Nanobody substitutions against a bacterial ubiquitin-like domain

The site on this bacterial ubiquitin-like domain-containing protein posed a problem of mixed chemistry. Aliphatic side chains from a helix and nearby strands lay among glutamates and aspartates, so a binder had to cover nonpolar surface while leaving the neighbouring carboxylates with either water or a polar partner. The binder was a nanobody (VHH). Every structure and every effect on binding described here was computed rather than measured.

Target sequence: MADKNVTLVLPSGGTRNAEVPDDVPVKELMPELATTLELPTAGPDGRPVSYRMDSKALGRELQEDETLESAGVPEDDRLMLTADITAG

Starting nanobody: QVQLQESGGGLVQPGGSLRLSCAASGFFLRFYEMSWVRQAPGEGREWVSSISDRGDPTYYADSVKGRFTIARDNVKNTLYLLMDSLKSDDTAVYYCARASRKTGEYDSWGQGTQVTVSS

Backbone model:
């Protein structure tokens, strides 16, 4: 079991169960998830949109240099994906 | 649940073309090395092509180089094998397979799609 089974909670409120790599830093993982999940990567004005990832089990935002493994994200956790309006 | 589902196989004449698809669910293709492997009747499995987790490089068995192209669409989460200049020797069931990120061994397989090259 190399990766984590999680529930991804999309900004729309929808969910998607998926196996996600647990050894990829959030800063690398999140843009690829956004692309594959078809989340907006550019705002209406053309500026980049980035996303934060919050772990329900850990009760906090995961830091960009953390991996799911290093943060201690448990199997079957819920990961909340939210647009970061202050990112640039 | 990790699942792979191949489609696009069929009967084709020598020299013809086919595009195989492998729809992935339960994981994201972007993060995995993916391969096409084929099995002719009464034979073992033969590796055909691989695409790295970064999308380039791609790799091909000598028997298919220049005729087959592996590609993927990360948005549709689908792997492709574009097959041109098909020969009778290409007749086989074609499987897509996911390589484990930890071991490099295949840890998930599709059901396969039949390709038959016959006049």
């Amino acid at each position: 079991m190399a990766d984590k089974n999680v529930t991804l909670v999309l900004p729309s409120g929808g969910t998607r169960n998926a196996e996600v790599p647990d050894d990829v830093p959030v800063k690398e993982l999140m843009p690829e998830l956004a692309t594959t999940l078809e989340l907006p990567t550019a705002g209406p004005d053309g500026r980049p949109v980035s996303y934060r990832m919050d772990s329900k089990a850990l009760g906090r935002e995961l830091q960009e240099d953390e991996t799911l493994e290093s943060a201690g994200v448990p199997e079957d956790d819920r990961l909340m994906l939210t647009a970061d309006i202050t990112a640039g | 649940q990790v699942q792979l589902q191949e489609s696009g196989g069929g009967l084709v004449q020598p020299g013809g073309s086919l595009r195989l698809s492998c729809a992935a669910s339960g994981f994201f293709l972007r993060f995995y090395e993916m391969s096409w492997v084929r099995q002719a009747p009464g034979e073992g499995r033969e590796w055909v092509s691989s695409i790295s987790d970064r999308g380039d490089p791609t790799y091909y068995a000598d028997s298919v180089k220049g005729r087959f192209t592996i590609a993927r669409d990360n948005v549709k989460n689908t792997l492709y094998l574009l097959m041109d200049s098909l020969k009778s020797d290409d007749t086989a069931v074609y499987y897509c397979a996911r390589a484990s990120r930890k071991t490099g061994e295949y840890d998930s397989w599709g059901q396969g799609t039949q390709v038959t090259v016959s006049s």

Residues were numbered sequentially along each chain, not by an antibody scheme. All substitutions were in the nanobody. Each variant was built on and compared with the reference, meaning the best design so far, which at first was the starting nanobody. Substitutions were carried forward only where stated.

The first variant combined F28→M in CDR1 with K102→L in CDR3. F28 had lain between strands and helix, against target L8, A18, V20, L33, T36 and L37, while K102 had touched target A2 and formed a salt bridge with target D22. The complex bearing these substitutions was predicted to be looser than with the reference. No reliable binding geometry emerged, so the cost could have come from losing the ring, the charge or both.

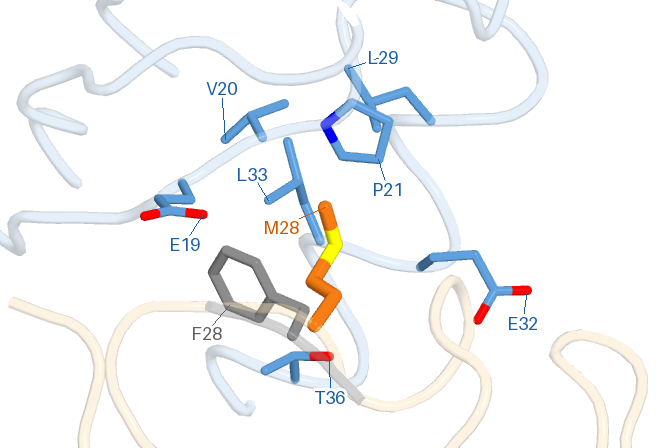
F28→M, with the old side chain in gray, the new one in orange and target residues, including V20, L33 and T36, in blue. Each close-up shows one of several predicted models, with close polar atoms joined by dashes; the text counts only contacts that most of the models share.

Next came R30→Y, F31→N and R101→E. In CDR1, R30 had paired with target E32, and F31 had rested on target P21, L29 and E32. In CDR3, R101 had lain against target P21 and paired with target D23. The prediction for this set: a far worse binder. Its contacts could not be assigned with confidence. Plausibly a small amide was a poor cover for proline and leucine, and the new glutamate was repelled by target D23, but these effects were not separated.

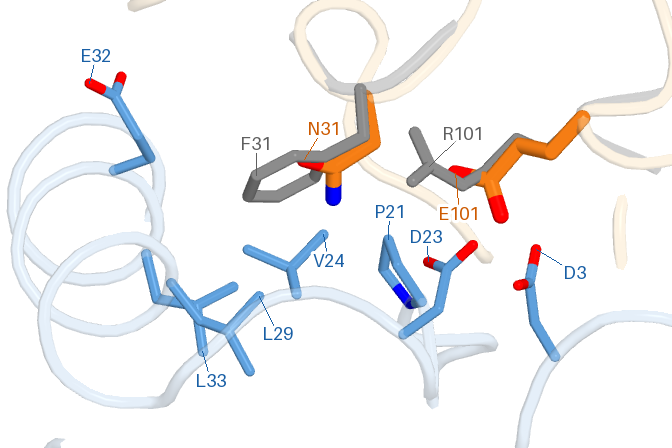
R101→E and F31→N, laid onto the reference pose, with target P21, D23, L29 and E32.

F31→M was paired with R98→H, replacing the ring over target P21, L29 and E32 and the CDR3 arginine that formed a salt bridge with target E19. This pair versus the reference: much weaker predicted binding. The variant could not be placed reliably on the target. Methionine is nonpolar but lacks a flat face, and histidine is shorter than arginine and mostly uncharged, so either might have been responsible.

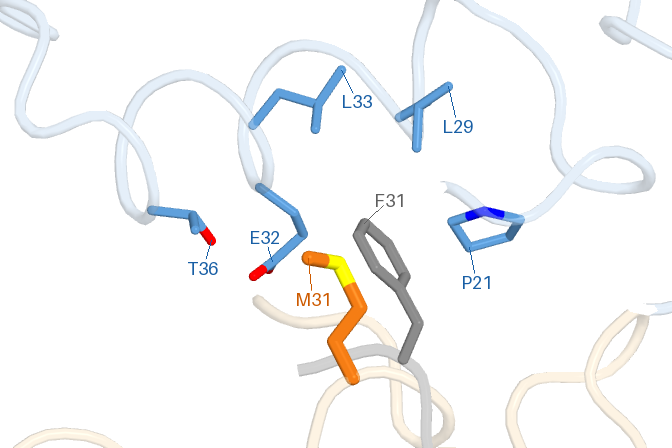
F31→M beside target P21, L29, E32 and L33.

Another variant carried F31→T and R101→K. Both original residues had touched target P21, and the arginine had also reached target D23. This variant was predicted to be a far worse binder of the target than the reference. Its pose was uncertain. Because lysine preserved the charge, the lost ring was the more obvious suspect, although lysine does not reproduce arginine's reach or hydrogen-bond geometry either.

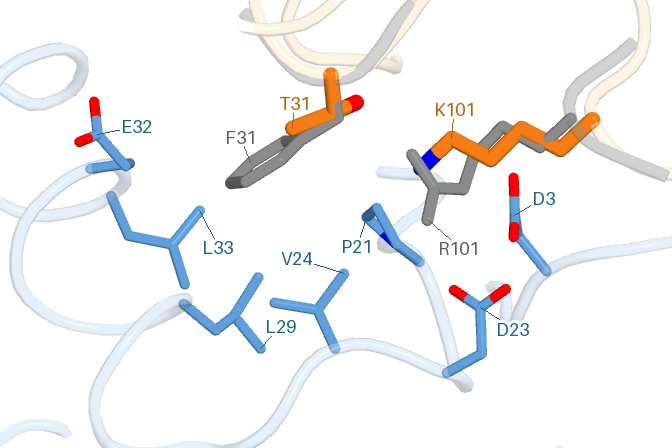
F31→T and R101→K, superimposed on the reference pose, with target P21, D23, V24 and L29.

F27→Y and F28→H changed adjacent CDR1 rings. F27 had only grazed target E19, whereas F28 had occupied the nonpolar patch around target L8, L33 and L37. For binding to the target, the pair was computed to be strongly detrimental. No dependable contacts were obtained. Burying histidine's polar nitrogens among leucines would probably be costly, though the hydroxyl added at binder position 27 could also have contributed.

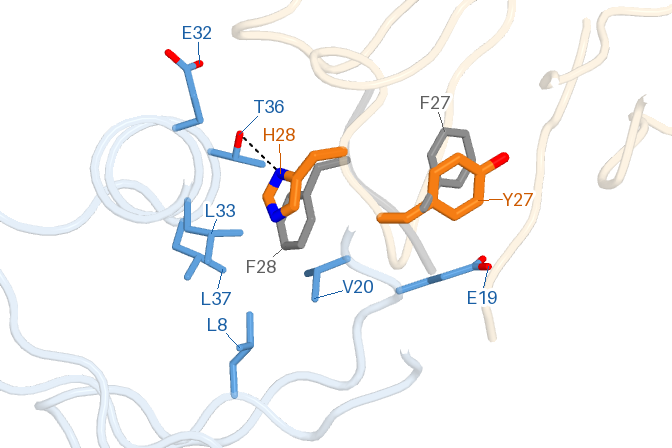
F28→H and F27→Y with target L8, E19, L33 and L37.

F31→I, Y32→F and R98→N were examined together. F31 had covered target P21, L29 and E32, Y32 had lain against target D3 and hydrogen-bonded to it, and R98 had paired with target E19. Predicted binding was greatly diminished. The model gave no trustworthy arrangement of the complex. The substitutions removed a hydroxyl and a positive charge facing target carboxylates and also swapped a ring for a branched chain, leaving several possible causes.

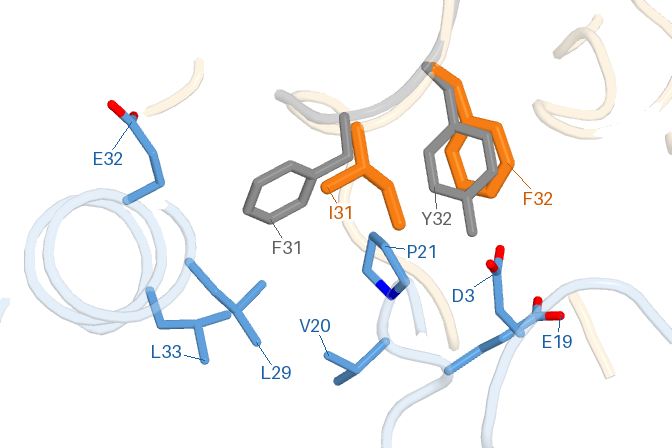
F31→I and Y32→F, laid onto the reference pose, with target D3, P21, L29 and E32.

Y32→F, R98→V and K102→N altered the binder's polar partners for target D3, E19 and D22, respectively. The resulting complex was expected to be much looser than with the reference, and its geometry remained unresolved. Binder F28 and F31 were both intact, which suggested that those rings could not make up for changes along the acidic rim of the site.

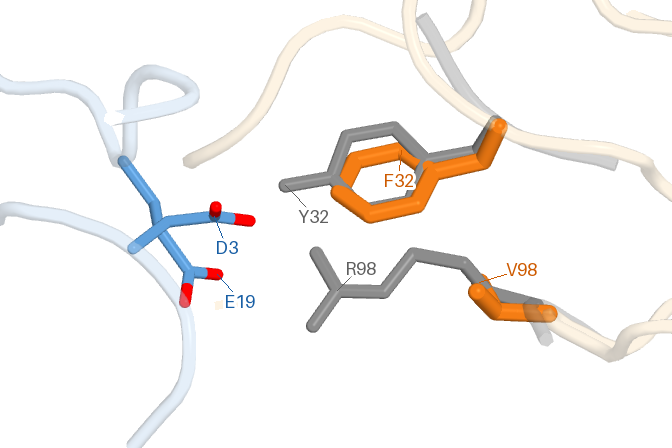
Y32→F and R98→V, overlaid on the reference pose, with target D3 and E19.

F27→N and R98→Y both concerned target E19, which F27 had brushed and R98 had held in a salt bridge. The computed result for the pair: a far worse binder. New contacts could not be established. Tyrosine cannot supply an ion pair, and F27 may have helped to shape CDR1 despite its slight contact, so either explanation remained open.

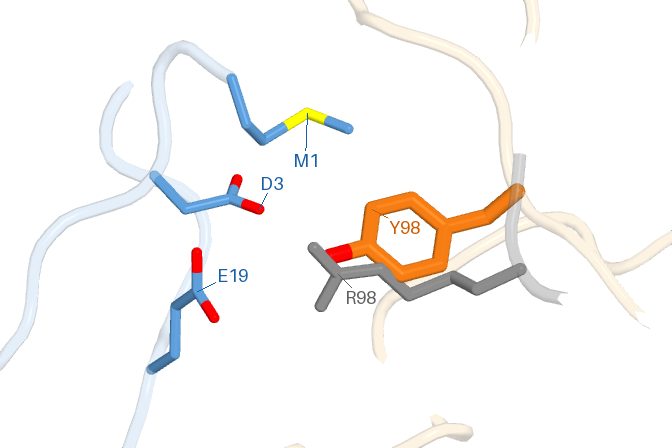
R98→Y with target M1, D3 and E19.

R54→M and G55→D fell in CDR2, where neither original residue had kept up any contact with the target. This pair versus the reference: stronger predicted binding. M54 just reached target E28, and D55 made no lasting contact. So light a touch did not explain the gain, and neither substitution could be credited alone. Both were carried forward in the new reference.

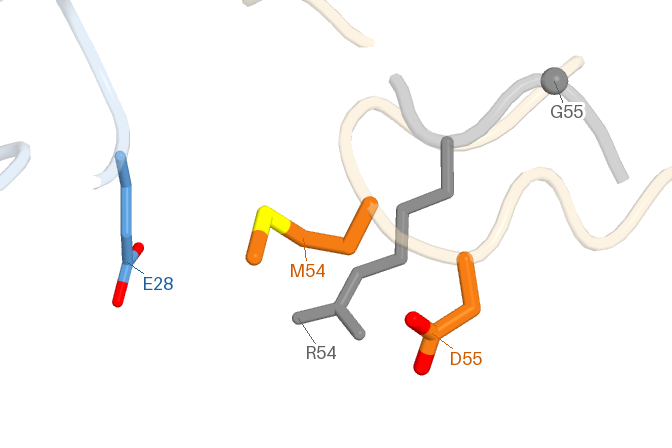
R54→M and G55→D with target E28.

R30→F was then made alone. The arginine had lain against target E32 on the helix and formed a salt bridge with it. The R30→F variant was predicted to be a better binder than the reference. F30 still rested against target E32, and binder F31 gained contact with target V24, while binder K102 lost the salt bridges it then had with target D22 and D23. A ring may have suited the methylene groups of the glutamate and let its neighbour settle more fully, whereas exposed ion pairs often contribute little once the cost of shedding water is paid. F30 joined M54 and D55 in the reference.

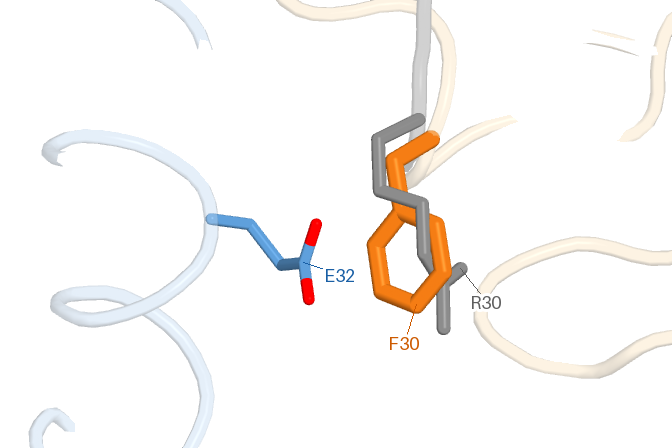
R30→F next to target E32.

F28→L followed, also alone. In this reference, F28 touched target L8 and A18 on the strands and L33, T36 and L37 on the helix. For binding, F28→L was predicted to be highly detrimental. The leucine reached only the helix, at target E32, L33 and T36, and binder F31 lost contact with target L33. Hydrophobicity alone was apparently insufficient: the length and flat shape of phenylalanine seemed necessary to span helix and strands. That reading also fitted the earlier variants containing methionine or histidine here.

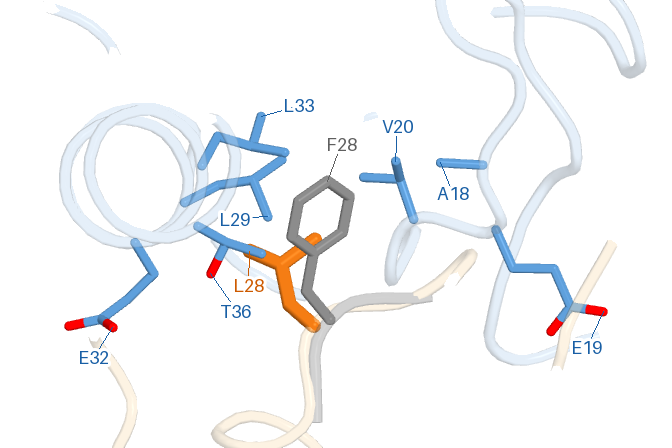
F28→L with target A18, E32, L33 and T36.

Y32→W, R98→Y and R101→K were examined next. The original residues had supplied the hydrogen bond to target D3, the salt bridge to target E19, and the contacts with target P21 and D23. Modelled binding was sharply diminished, and no pose was secure enough to interpret. Altered polar groups along the acidic rim, or the bulk of tryptophan, could have accounted for the loss.

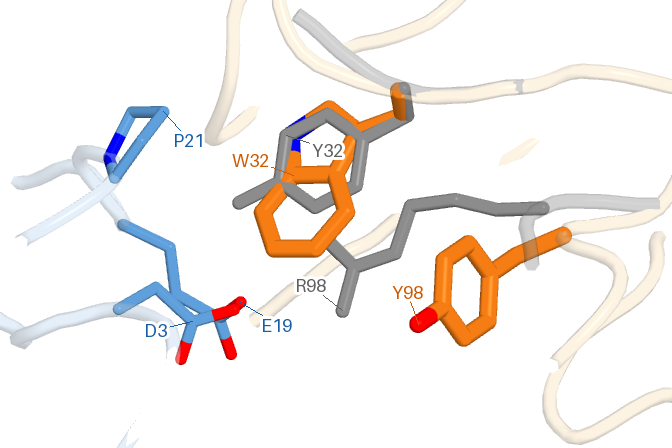
Y32→W and R98→Y, laid onto the reference pose, with target D3, E19 and P21.

A further variant combined F28→M, Y32→F and M54→T. F28 had bridged the target's helix and strands, Y32 had hydrogen-bonded to target D3, and M54 by this stage lay against target V24. The complex with this variant was predicted to be far looser than with the reference. Its contacts were indeterminate. Each substitution removed a feature used at the interface (a ring, a hydroxyl or a long nonpolar chain), and their costs may have added up.

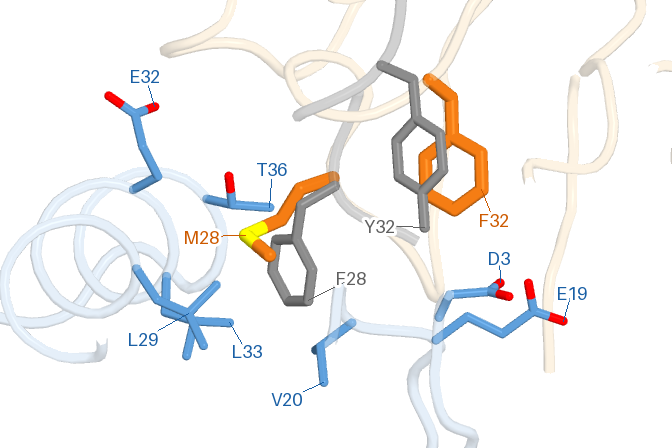
F28→M and Y32→F with target D3, V20, L33 and T36.

K102→R exchanged one cation for another where the lysine only skimmed target M1 and A2. The prediction for K102→R: essentially no change in binding. The arginine lay more fully against target M1, but contact with a probably mobile chain end seemed to be worth little. The reference kept K102.

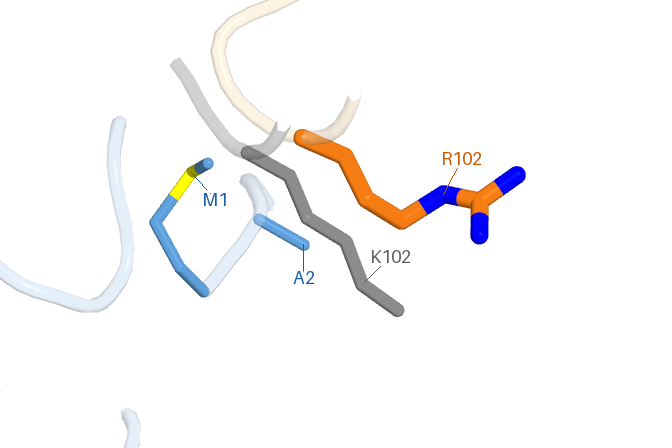
K102→R beside target M1 and A2.

F28→H, F31→Y and Y32→H exchanged CDR1 rings for other rings. F28 had sat among the target's leucines, F31 had covered target P21, V24, L29, E32 and L33, and Y32 had bonded to target D3. This set versus the reference: far weaker computed binding. No convincing pose was found. Aromatic character alone was evidently not enough, perhaps because polar atoms now faced nonpolar surface or because histidine fell short of target D3.

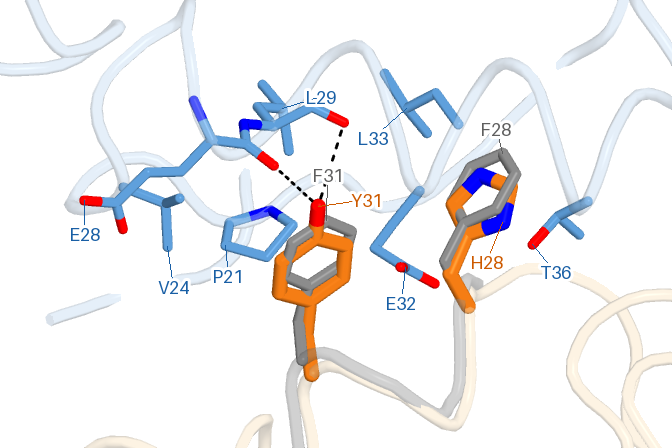
F31→Y and F28→H with target P21, V24, L29, L33 and T36.

F31→A, on its own, cut the ring over target P21, V24, L29, E32 and L33 back to a methyl group. The F31→A variant was predicted to be a much worse binder than the reference. Alanine retained only target P21. Binder F30 picked up target L29, L33 and T36, but binder M54 lost target V24 and the binder's framework residue N77 lost target T36. The neighbouring ring appeared to shift toward the vacated surface without compensating for it. This isolated the importance of F31 and agreed with the combinations that had replaced it.

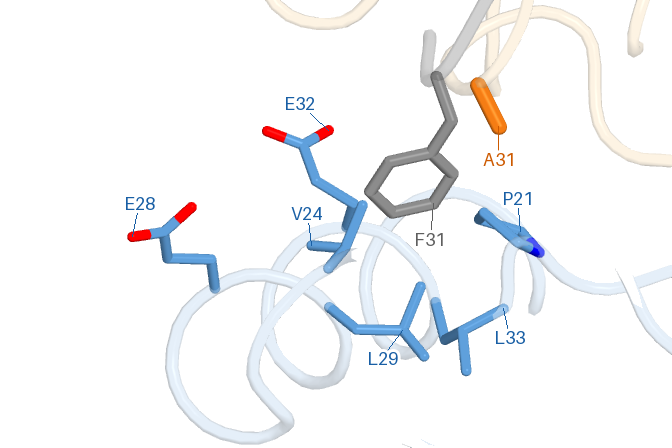
F31→A with target P21, V24, L29, E32 and L33.

F28→L, F30→Y and F31→R came together. F28 and F31 had covered adjoining nonpolar patches that met at target L33, and F30 had leaned on target E32. For target binding, the combination was predicted to be severely detrimental. Its placement on the target was unreliable. F28→L had already been costly alone, and a charge at binder position 31 probably suited the nonpolar surface poorly. The effect of F30→Y could not be distinguished.

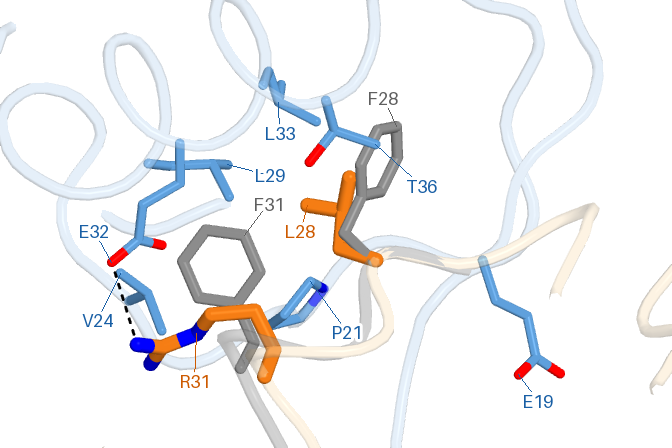
F28→L and F31→R with target P21, V24, L29, L33 and T36.

M54→L was examined singly, at the CDR2 position that rested against target V24. Predicted binding was diminished by it. The leucine held no persistent contact with the target. Methionine's longer, unbranched chain probably reached a surface that leucine could not, an inference also compatible with the earlier variant containing threonine here.

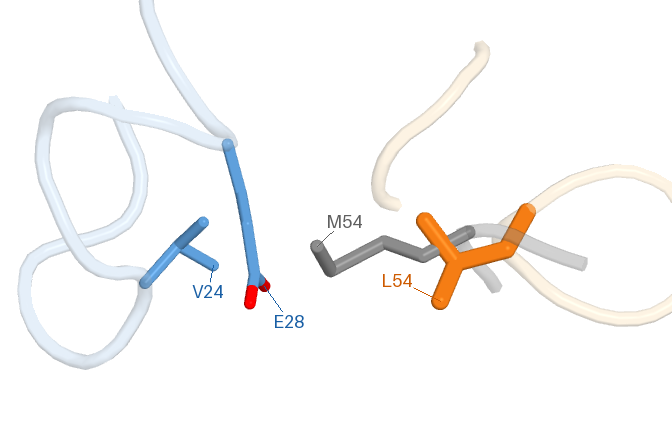
M54→L with target V24 and E28.

L29→I in the binder's CDR1 was combined with D56→G and P57→I in CDR2. None of the original residues had consistently touched the target. The complex bearing these substitutions was predicted to be tighter than with the reference. The new residues made no lasting contacts either, so contacts did not explain the result. A change in loop shape or flexibility was possible, but no single substitution could be credited. All three were carried forward.

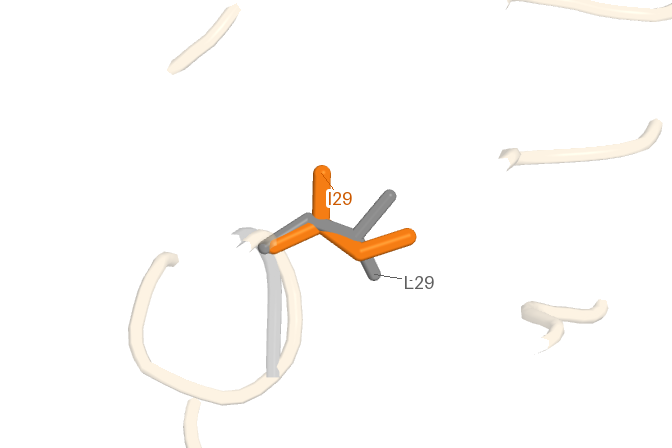
L29→I in the binder, with no target residue close enough to be drawn.

That variant was the best design overall and was predicted to bind far better than the starting nanobody. It carried L29→I, R30→F, R54→M, G55→D, D56→G and P57→I, and its interface was modelled with confidence.

Final nanobody: QVQLQESGGGLVQPGGSLRLSCAASGFFIFFYEMSWVRQAPGEGREWVSSISDMDGITYYADSVKGRFTIARDNVKNTLYLLMDSLKSDDTAVYYCARASRKTGEYDSWGQGTQVTVSS

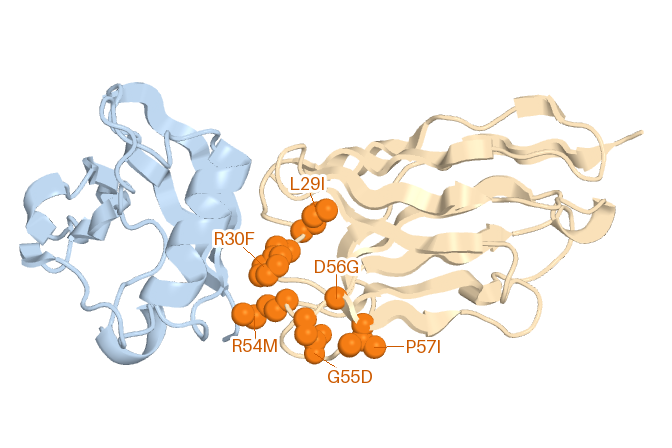
The whole final complex, with the target in pale blue, the binder in pale orange and the side chains that differ from the start as orange spheres.

Against this target, the predictions favored a nonpolar core built on phenylalanines at binder positions 28 and 31. F28 joined target L8 and A18 to L33, T36 and L37 on the target's helix, while F31 covered target P21, V24, L29, E32 and L33. Beside them, phenylalanine was preferred to arginine at binder position 30, even against target E32, and methionine was preferred to leucine at position 54, facing target V24. The final model also retained hydrogen bonds involving backbone atoms from binder G26 to target E19 and from binder N74 to target T36, although neither position was varied.

Around that core, the predictions favored keeping binder Y32, R98 and R101 as partners for target D3, E19 and D23. These were only changed in combinations, so their individual worth remained uncertain. Binder position 102 accepted lysine or arginine about equally, and the noncontacting positions 29 and 55 to 57 had room for change. The things to avoid, by these predictions, were smaller, more flexible or more polar side chains at binder positions 28 and 31, a shorter reach at 54, and the replacement of several partners of the acidic rim at once.